Side-chain replacements in a minibinder against a Bdellovibrionota transcriptional repressor

The target was a transcriptional repressor from Bdellovibrionota.

Target sequence: MAMGKNCGHEHLTEAAAKDLLTEKGLNRTKVKIKILQILSESQKPLSVPEIHGKLDETCDVSTVFRSITQYKEKHLVHEVNLDEGFFRYELVQDKHDHHDHHHHHHHHVRCRVCGDIQSIEHCDLGPFEKAIAKLGFKDMEHRLEFTGVCSKCSKS

Starting binder sequence: MKKEDKKFYDKLIKKADNDEELREDVKEFIKDHGGAEFAEYMLKVLKEQNPELKREVIELLSQ

The predicted pose of the binder on its target:
Amino acid sequence: MAMGKNCGHEHLTEAAAKDLLTEKGLNRTKVKIKILQILSESQKPLSVPEIHGKLDETCDVSTVFRSITQYKEKHLVHEVNLDEGFFRYELVQDKHDHHDHHHHHHHHVRCRVCGDIQSIEHCDLGPFEKAIAKLGFKDMEHRLEFTGVCSKCSKS
Amino acid sequence: MKKEDKKFYDKLIKKADNDEELREDVKEFIKDHGGAEFAEYMLKVLKEQNPELKREVIELLSQ
């Protein structure tokens, strides 16, 4: 089962989370499964402490930290930097079987005043990627996040 | 950083004292999160709880 959107409208079932862990060669522990589900259900990327805070308080902090480290190494999650001095994490979106660059990536904007984080669903970087391909680059990746002042916090 | 986030990292650093693999992961995590405020907080906690790891982290940050 392919993952749905990472905007929080399509959540990972337990079975889908188990399949992801197996695909990446990771143990199918209850904590690992729950972390994947938490990330799939979240409306925004989460820091490691925020993920831990959504688990049973008895869950060991090192278990959560190691799980996120493993997910990053296995490309199950990617890091989101919103200029907070720490990284947040979200699930990598849909996989393609091709070398196709038509992956739908989530980008985020954080309000520098109130801290509100919103997702940007539409990203038209095609012209930039096409120009870079003309330079002979292949297997391109990009990282793009924004900060600004939201409408609620902006007065001029 | 929130008070709850600071508690999380405080506990994490304590556990790194007796776990070599965790120790290495924490060092790399601090290095990767090169924001001055986060690094300063982590070094403060390390001074109190794990001075040997603090020295290792300072070496990594100094390159």

All structures and binding effects described here came from computation rather than measurement.

1. Computed binding for p.Leu12Arg with p.Asp32Glu was far weaker than for the starting design. Leu12, in the binder's first helix, had rested against target Val61, Ser62 and Phe65, while Asp32, in the second, formed a salt bridge with target Lys72. The mutant could not be placed reliably. A charge in a largely nonpolar site was a plausible cause, although neither replacement was isolated.

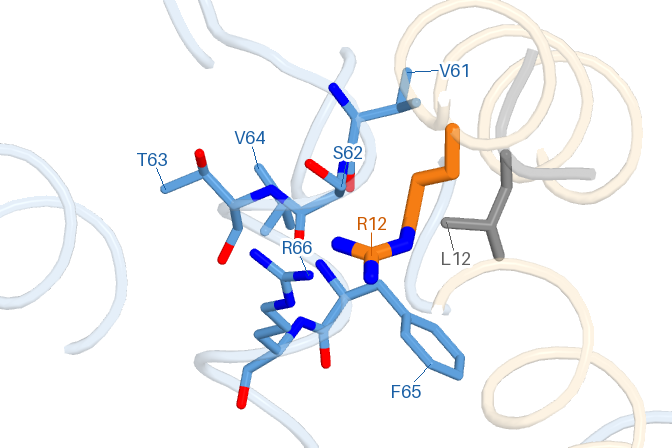
The p.Leu12Arg replacement laid onto the earlier pose near target Val61, Ser62 and Phe65, with the old side chain gray, the new one orange and target residues blue. Each close-up shows one of several predicted models, with close polar atoms joined by dashes; only those that persist from model to model count as bonds in the text.

2. The binder bearing p.Leu12Met alone fell far short of the starting design in predicted binding. Leucine's contacts with target Val61, Ser62 and Phe65 gave way to an uncertain binding mode. Methionine is also nonpolar and similar in size, so the site probably depended on leucine's branched shape.

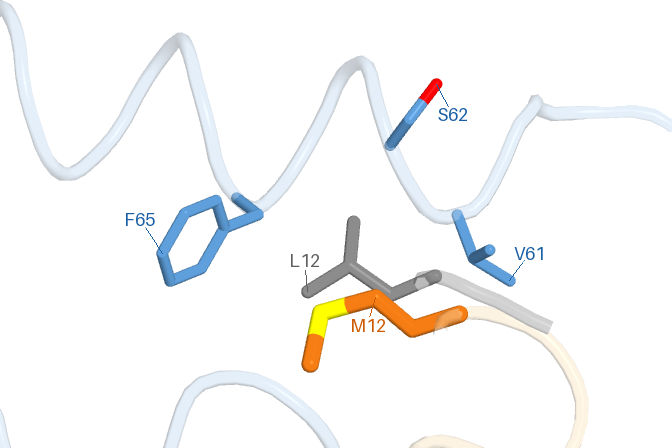
The p.Leu12Met replacement beside target Val61, Ser62 and Phe65.

3. The replacement p.Asp17Ala appeared beneficial to modelled binding, and this mutant became the running best. Neither side chain made lasting contact with the target, so contacts did not explain the gain. Alanine favors helices and may have steadied the binder's first helix.

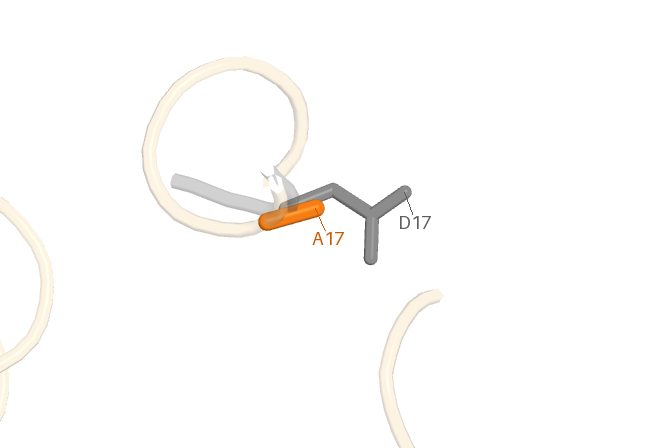
The p.Asp17Ala replacement, with no target residue near enough to show.

4. Following p.Phe8Gly and p.Asp25Asn, the binder was expected to bind far less tightly than the running best. Phe8, in the first helix, had nestled among target Val48, Pro49, His52 and Val61. Asp25, in the second, had touched target Phe65 near the like-charged Glu73. No dependable complex emerged. Glycine removes the ring and tends to loosen helices, which probably outweighed any relief of repulsion by asparagine.

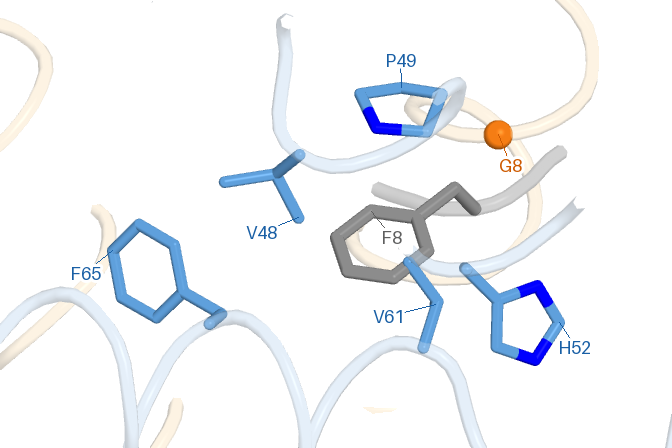
The p.Phe8Gly replacement among target Val48, Pro49, His52 and Val61.

5. The modelled complex with the p.Gly34Ala mutant held about as tightly as the running best, which was retained. This binder loop position had no persistent target contact before or after. Binder Lys15 lost its contact with target Val61, apparently at little cost.

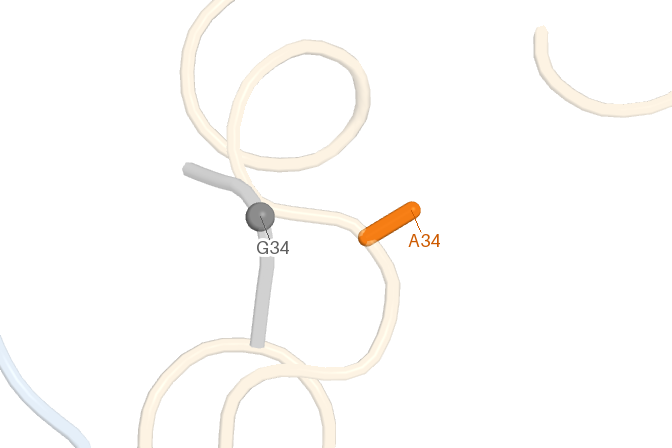
The p.Gly34Ala replacement, with the old binder laid onto the new pose and no target residue within range.

6. Predicted affinity after p.Tyr9Leu and p.Phe29Met stood far below that of the running best. Binder Tyr9 had lain against target Pro49, and binder Phe29 against target Phe65, but the mutant's placement was uncertain. Flat rings pack well against proline and other aromatic rings, so either loss might have been responsible.

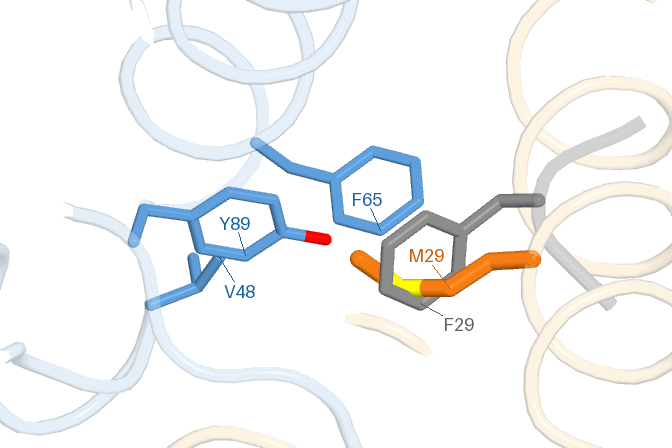
The p.Phe29Met replacement near target Val48, Phe65 and Tyr89.

7. Tighter binding was computed for p.Glu4Gln with p.Phe38His, and both were carried forward. Binder position 4 had no stable target contact in either form. Phe38, in the third helix, had only grazed target Gly85, whereas His38 made a backbone-to-backbone hydrogen bond with it and leaned on target Phe86. Binder Glu37 also gained a backbone hydrogen bond to Gly85, and binder His33 exchanged contact with Phe86 for a hydrogen bond to target Glu79. Closer seating against this target loop may explain the gain, though neither replacement was tested alone.

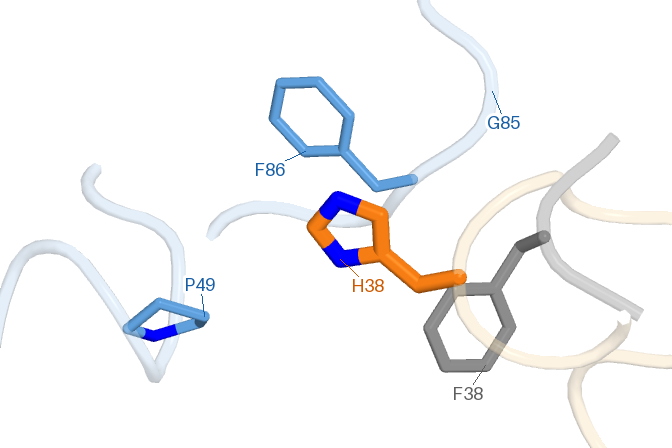
The p.Phe38His replacement with target Pro49, Gly85 and Phe86.

8. The binder bearing p.Asp25Asn and p.Phe29Leu was predicted to underperform the running best by a wide margin. Both positions still touched target Phe65, but position 25 lost target Thr69. Binder Leu12 also parted from target Ser62, binder Val26 from Phe65, and binder Asp32 from target Lys72. These losses suggested that the second helix sat less snugly.

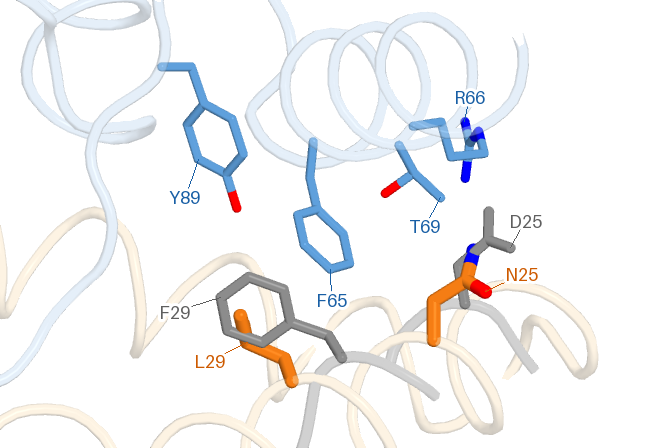
The p.Asp25Asn and p.Phe29Leu replacements facing target Phe65, Arg66, Thr69 and Tyr89.

9. Together, p.Phe8Ile and p.Lys11His appeared severely detrimental to predicted binding. Both original side chains had covered target Val61, with Phe8 also reaching target Val48, Pro49 and His52. The mutant had no well-defined position on the target. Isoleucine probably could not fill the ring's space, and histidine lacks lysine's long aliphatic stem.

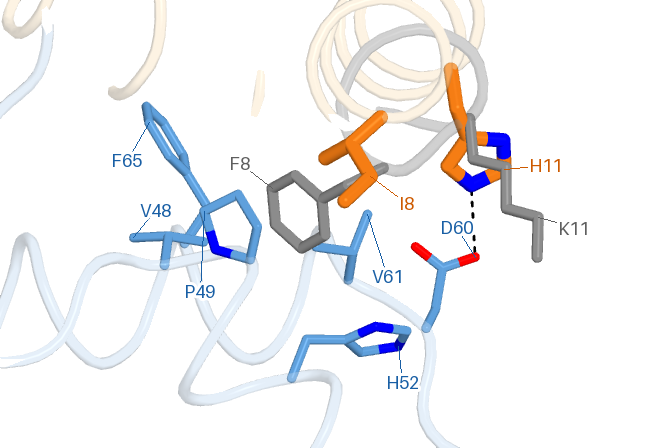
The p.Phe8Ile and p.Lys11His replacements near target Val48, Pro49, His52 and Val61.

10. Following p.Phe29Leu and p.Glu37Gln, the binder was expected to hold the target far less tightly than the running best. Leu29 still met target Phe65, but binder Val26 again lost it. Gln37 touched target Gly85 without the backbone hydrogen bond, and binder His33 lost its bond to target Glu79. The recurring loss at Val26 hinted that the Phe29 ring helped position the second helix.

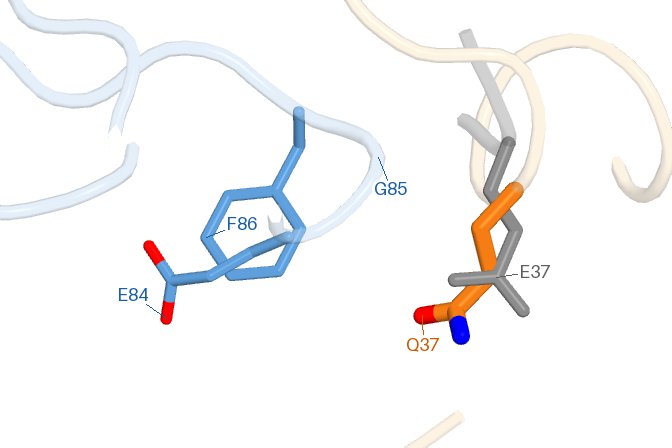
The p.Glu37Gln replacement beside target Glu84, Gly85 and Phe86.

11. The complex with the mutant carrying p.Leu12Phe and p.Leu22Asp was modelled as far weaker than the running best. Both leucines, one from each of the first two helices, had met target Ser62 and Phe65, and no trustworthy arrangement remained without them. Crowding by the larger ring and burial of the carboxylate were both plausible causes.

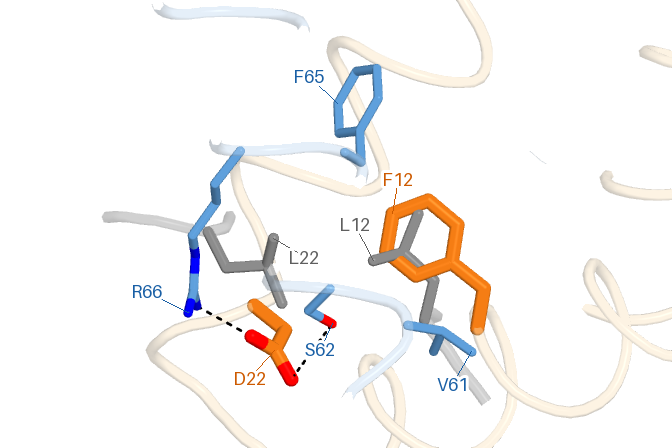
The p.Leu12Phe and p.Leu22Asp replacements with target Val61, Ser62, Phe65 and Arg66.

12. Computed affinity after p.Phe8Leu stood below that of the running best. Leucine kept the contacts with target Pro49, His52 and Val61 but did not reach Val48. Binder Lys11 and Leu12 also lost Val61, and binder Asp25 lost target Phe65. This single replacement suggested that a smaller nonpolar side chain only partly filled the site.

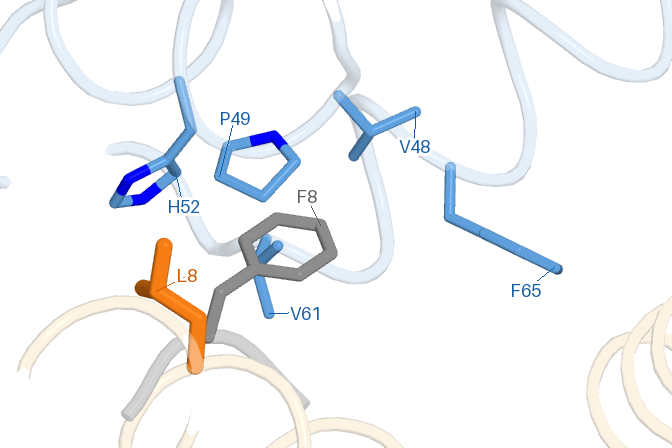
The p.Phe8Leu replacement among target Val48, Pro49, His52 and Val61.

13. Computation for p.Asp32Glu with p.Ala36Ser gave tighter binding, and the mutant became the running best. Glu32 preserved the salt bridge with target Lys72, despite approaching the negative charge of target Glu79. In the binder's loop, Ser36 only brushed target Gly85, against which alanine had packed. The contacts offered no clear reason for the gain.

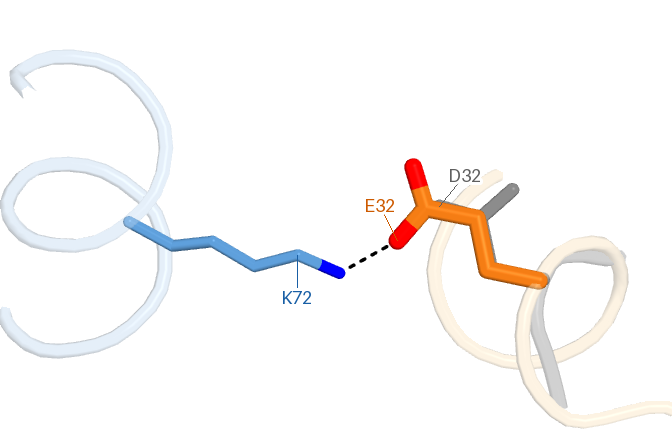
The p.Asp32Glu replacement opposite target Lys72.

14. The binder bearing p.His33Gly and p.Lys44Ser greatly underperformed the running best in predicted binding. His33, at the end of the second helix, had hydrogen-bonded to target Glu79 and rested on target Phe87, whereas glycine scarcely reached Phe87 and made no such bond. Position 44, in the third helix, had no lasting target contact either way. Removal of the histidine was the likelier cause, though an effect of Ser44 on the fold remained possible.

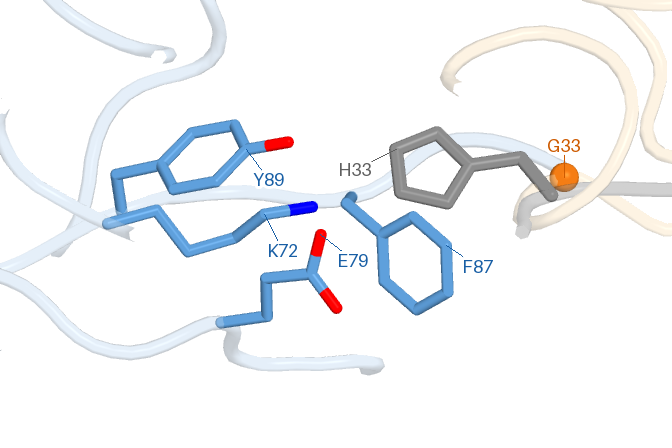
The p.His33Gly replacement near target Lys72, Glu79, Phe87 and Tyr89.

15. The pair p.Leu22Ser and p.Glu37Ile appeared strongly detrimental to computed binding. Leu22 had packed against target Ser62 and Phe65, but serine only skimmed target Ser62 and Arg66. Binder Val26 lost Phe65, and binder Asp19 lost its salt bridge with Arg66. Ile37 kept the backbone bond to target Gly85 and added contact with Phe86, so the smaller, polar residue at position 22 was the more probable liability.

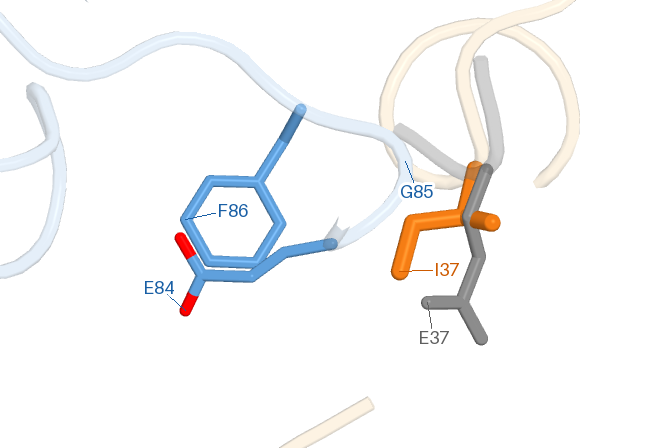
The p.Glu37Ile replacement alongside target Glu84, Gly85 and Phe86.

16. Following p.Gln4Arg and p.Leu12Ala, the binder was predicted to bind much less tightly than the running best. Gln4 had lightly touched target Pro49 and Gly53. Arg4 formed a salt bridge with target Glu50, but binder Lys2 lost its own to the same residue. Ala12 retained only a glancing contact with target Val61, giving up Ser62 and Phe65. Exchanging one salt bridge for another presumably could not repay the lost packing.

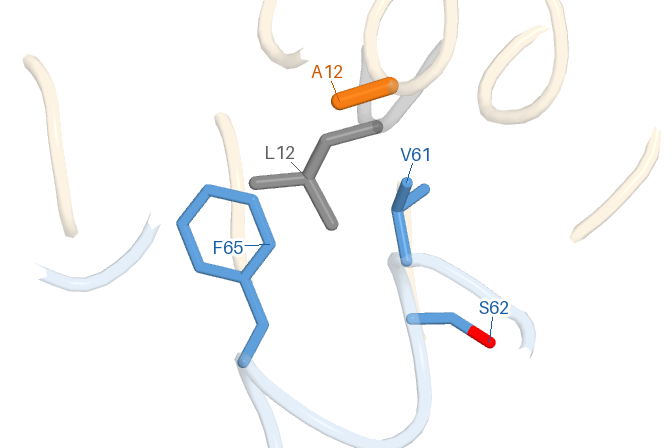
The p.Leu12Ala replacement beside target Val61, Ser62 and Phe65.

17. The modelled complex with the mutant carrying p.Lys15Gln and p.Glu32Asp was about as tight as the running best, which was kept. Binder position 15 traded a salt bridge with target Asp60 for hydrogen bonding to target Ser62, including its backbone. Asp32 still paired with target Lys72. These polar positions seemed tolerant, although opposing effects could have cancelled.

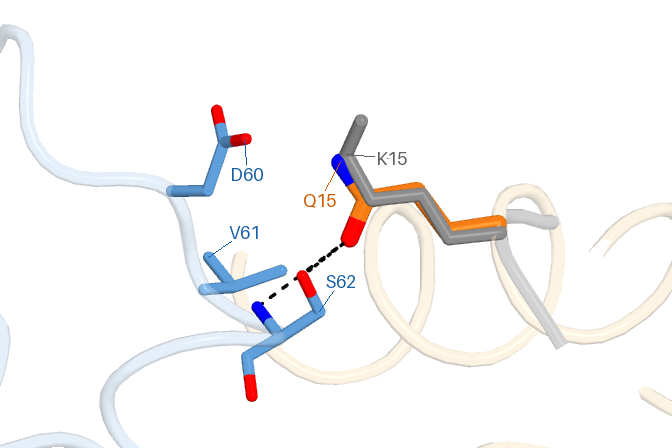
The p.Lys15Gln replacement near target Asp60, Val61 and Ser62.

The best design overall was mutant 13, which carried p.Glu4Gln, p.Asp17Ala, p.Asp32Glu, p.Ala36Ser and p.Phe38His. Its predicted binding was far better than that of the starting design, and its interface was modelled with confidence.

Final binder sequence: MKKQDKKFYDKLIKKAANDEELREDVKEFIKEHGGSEHAEYMLKVLKEQNPELKREVIELLSQ

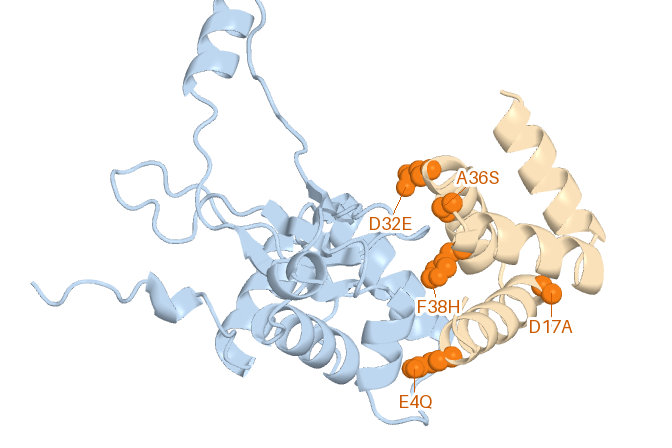
The final complex, with the target pale blue, the binder pale orange and side chains that differ from the start as orange spheres.

The predictions favored a binder that closely covered the target's nonpolar surface from Val48 and Pro49 to Val61 and Phe65. On the binder, this meant phenylalanine at position 8 and leucine at 12, each supported by a single replacement. Paired replacements also pointed to leucine at 22, an aromatic ring at 29 and possibly another at 9.

Around that core, the favored binder had His33 against target Glu79 and Phe87, an acidic residue at 32 facing target Lys72, and Glu37 and His38 bonded through their backbones to target Gly85. Alanine at binder position 17 helped without direct contact. The predictions argued against shrinking, reshaping or charging the core side chains, even by a change as mild as leucine to methionine, and against putting glycine where a ring met the target.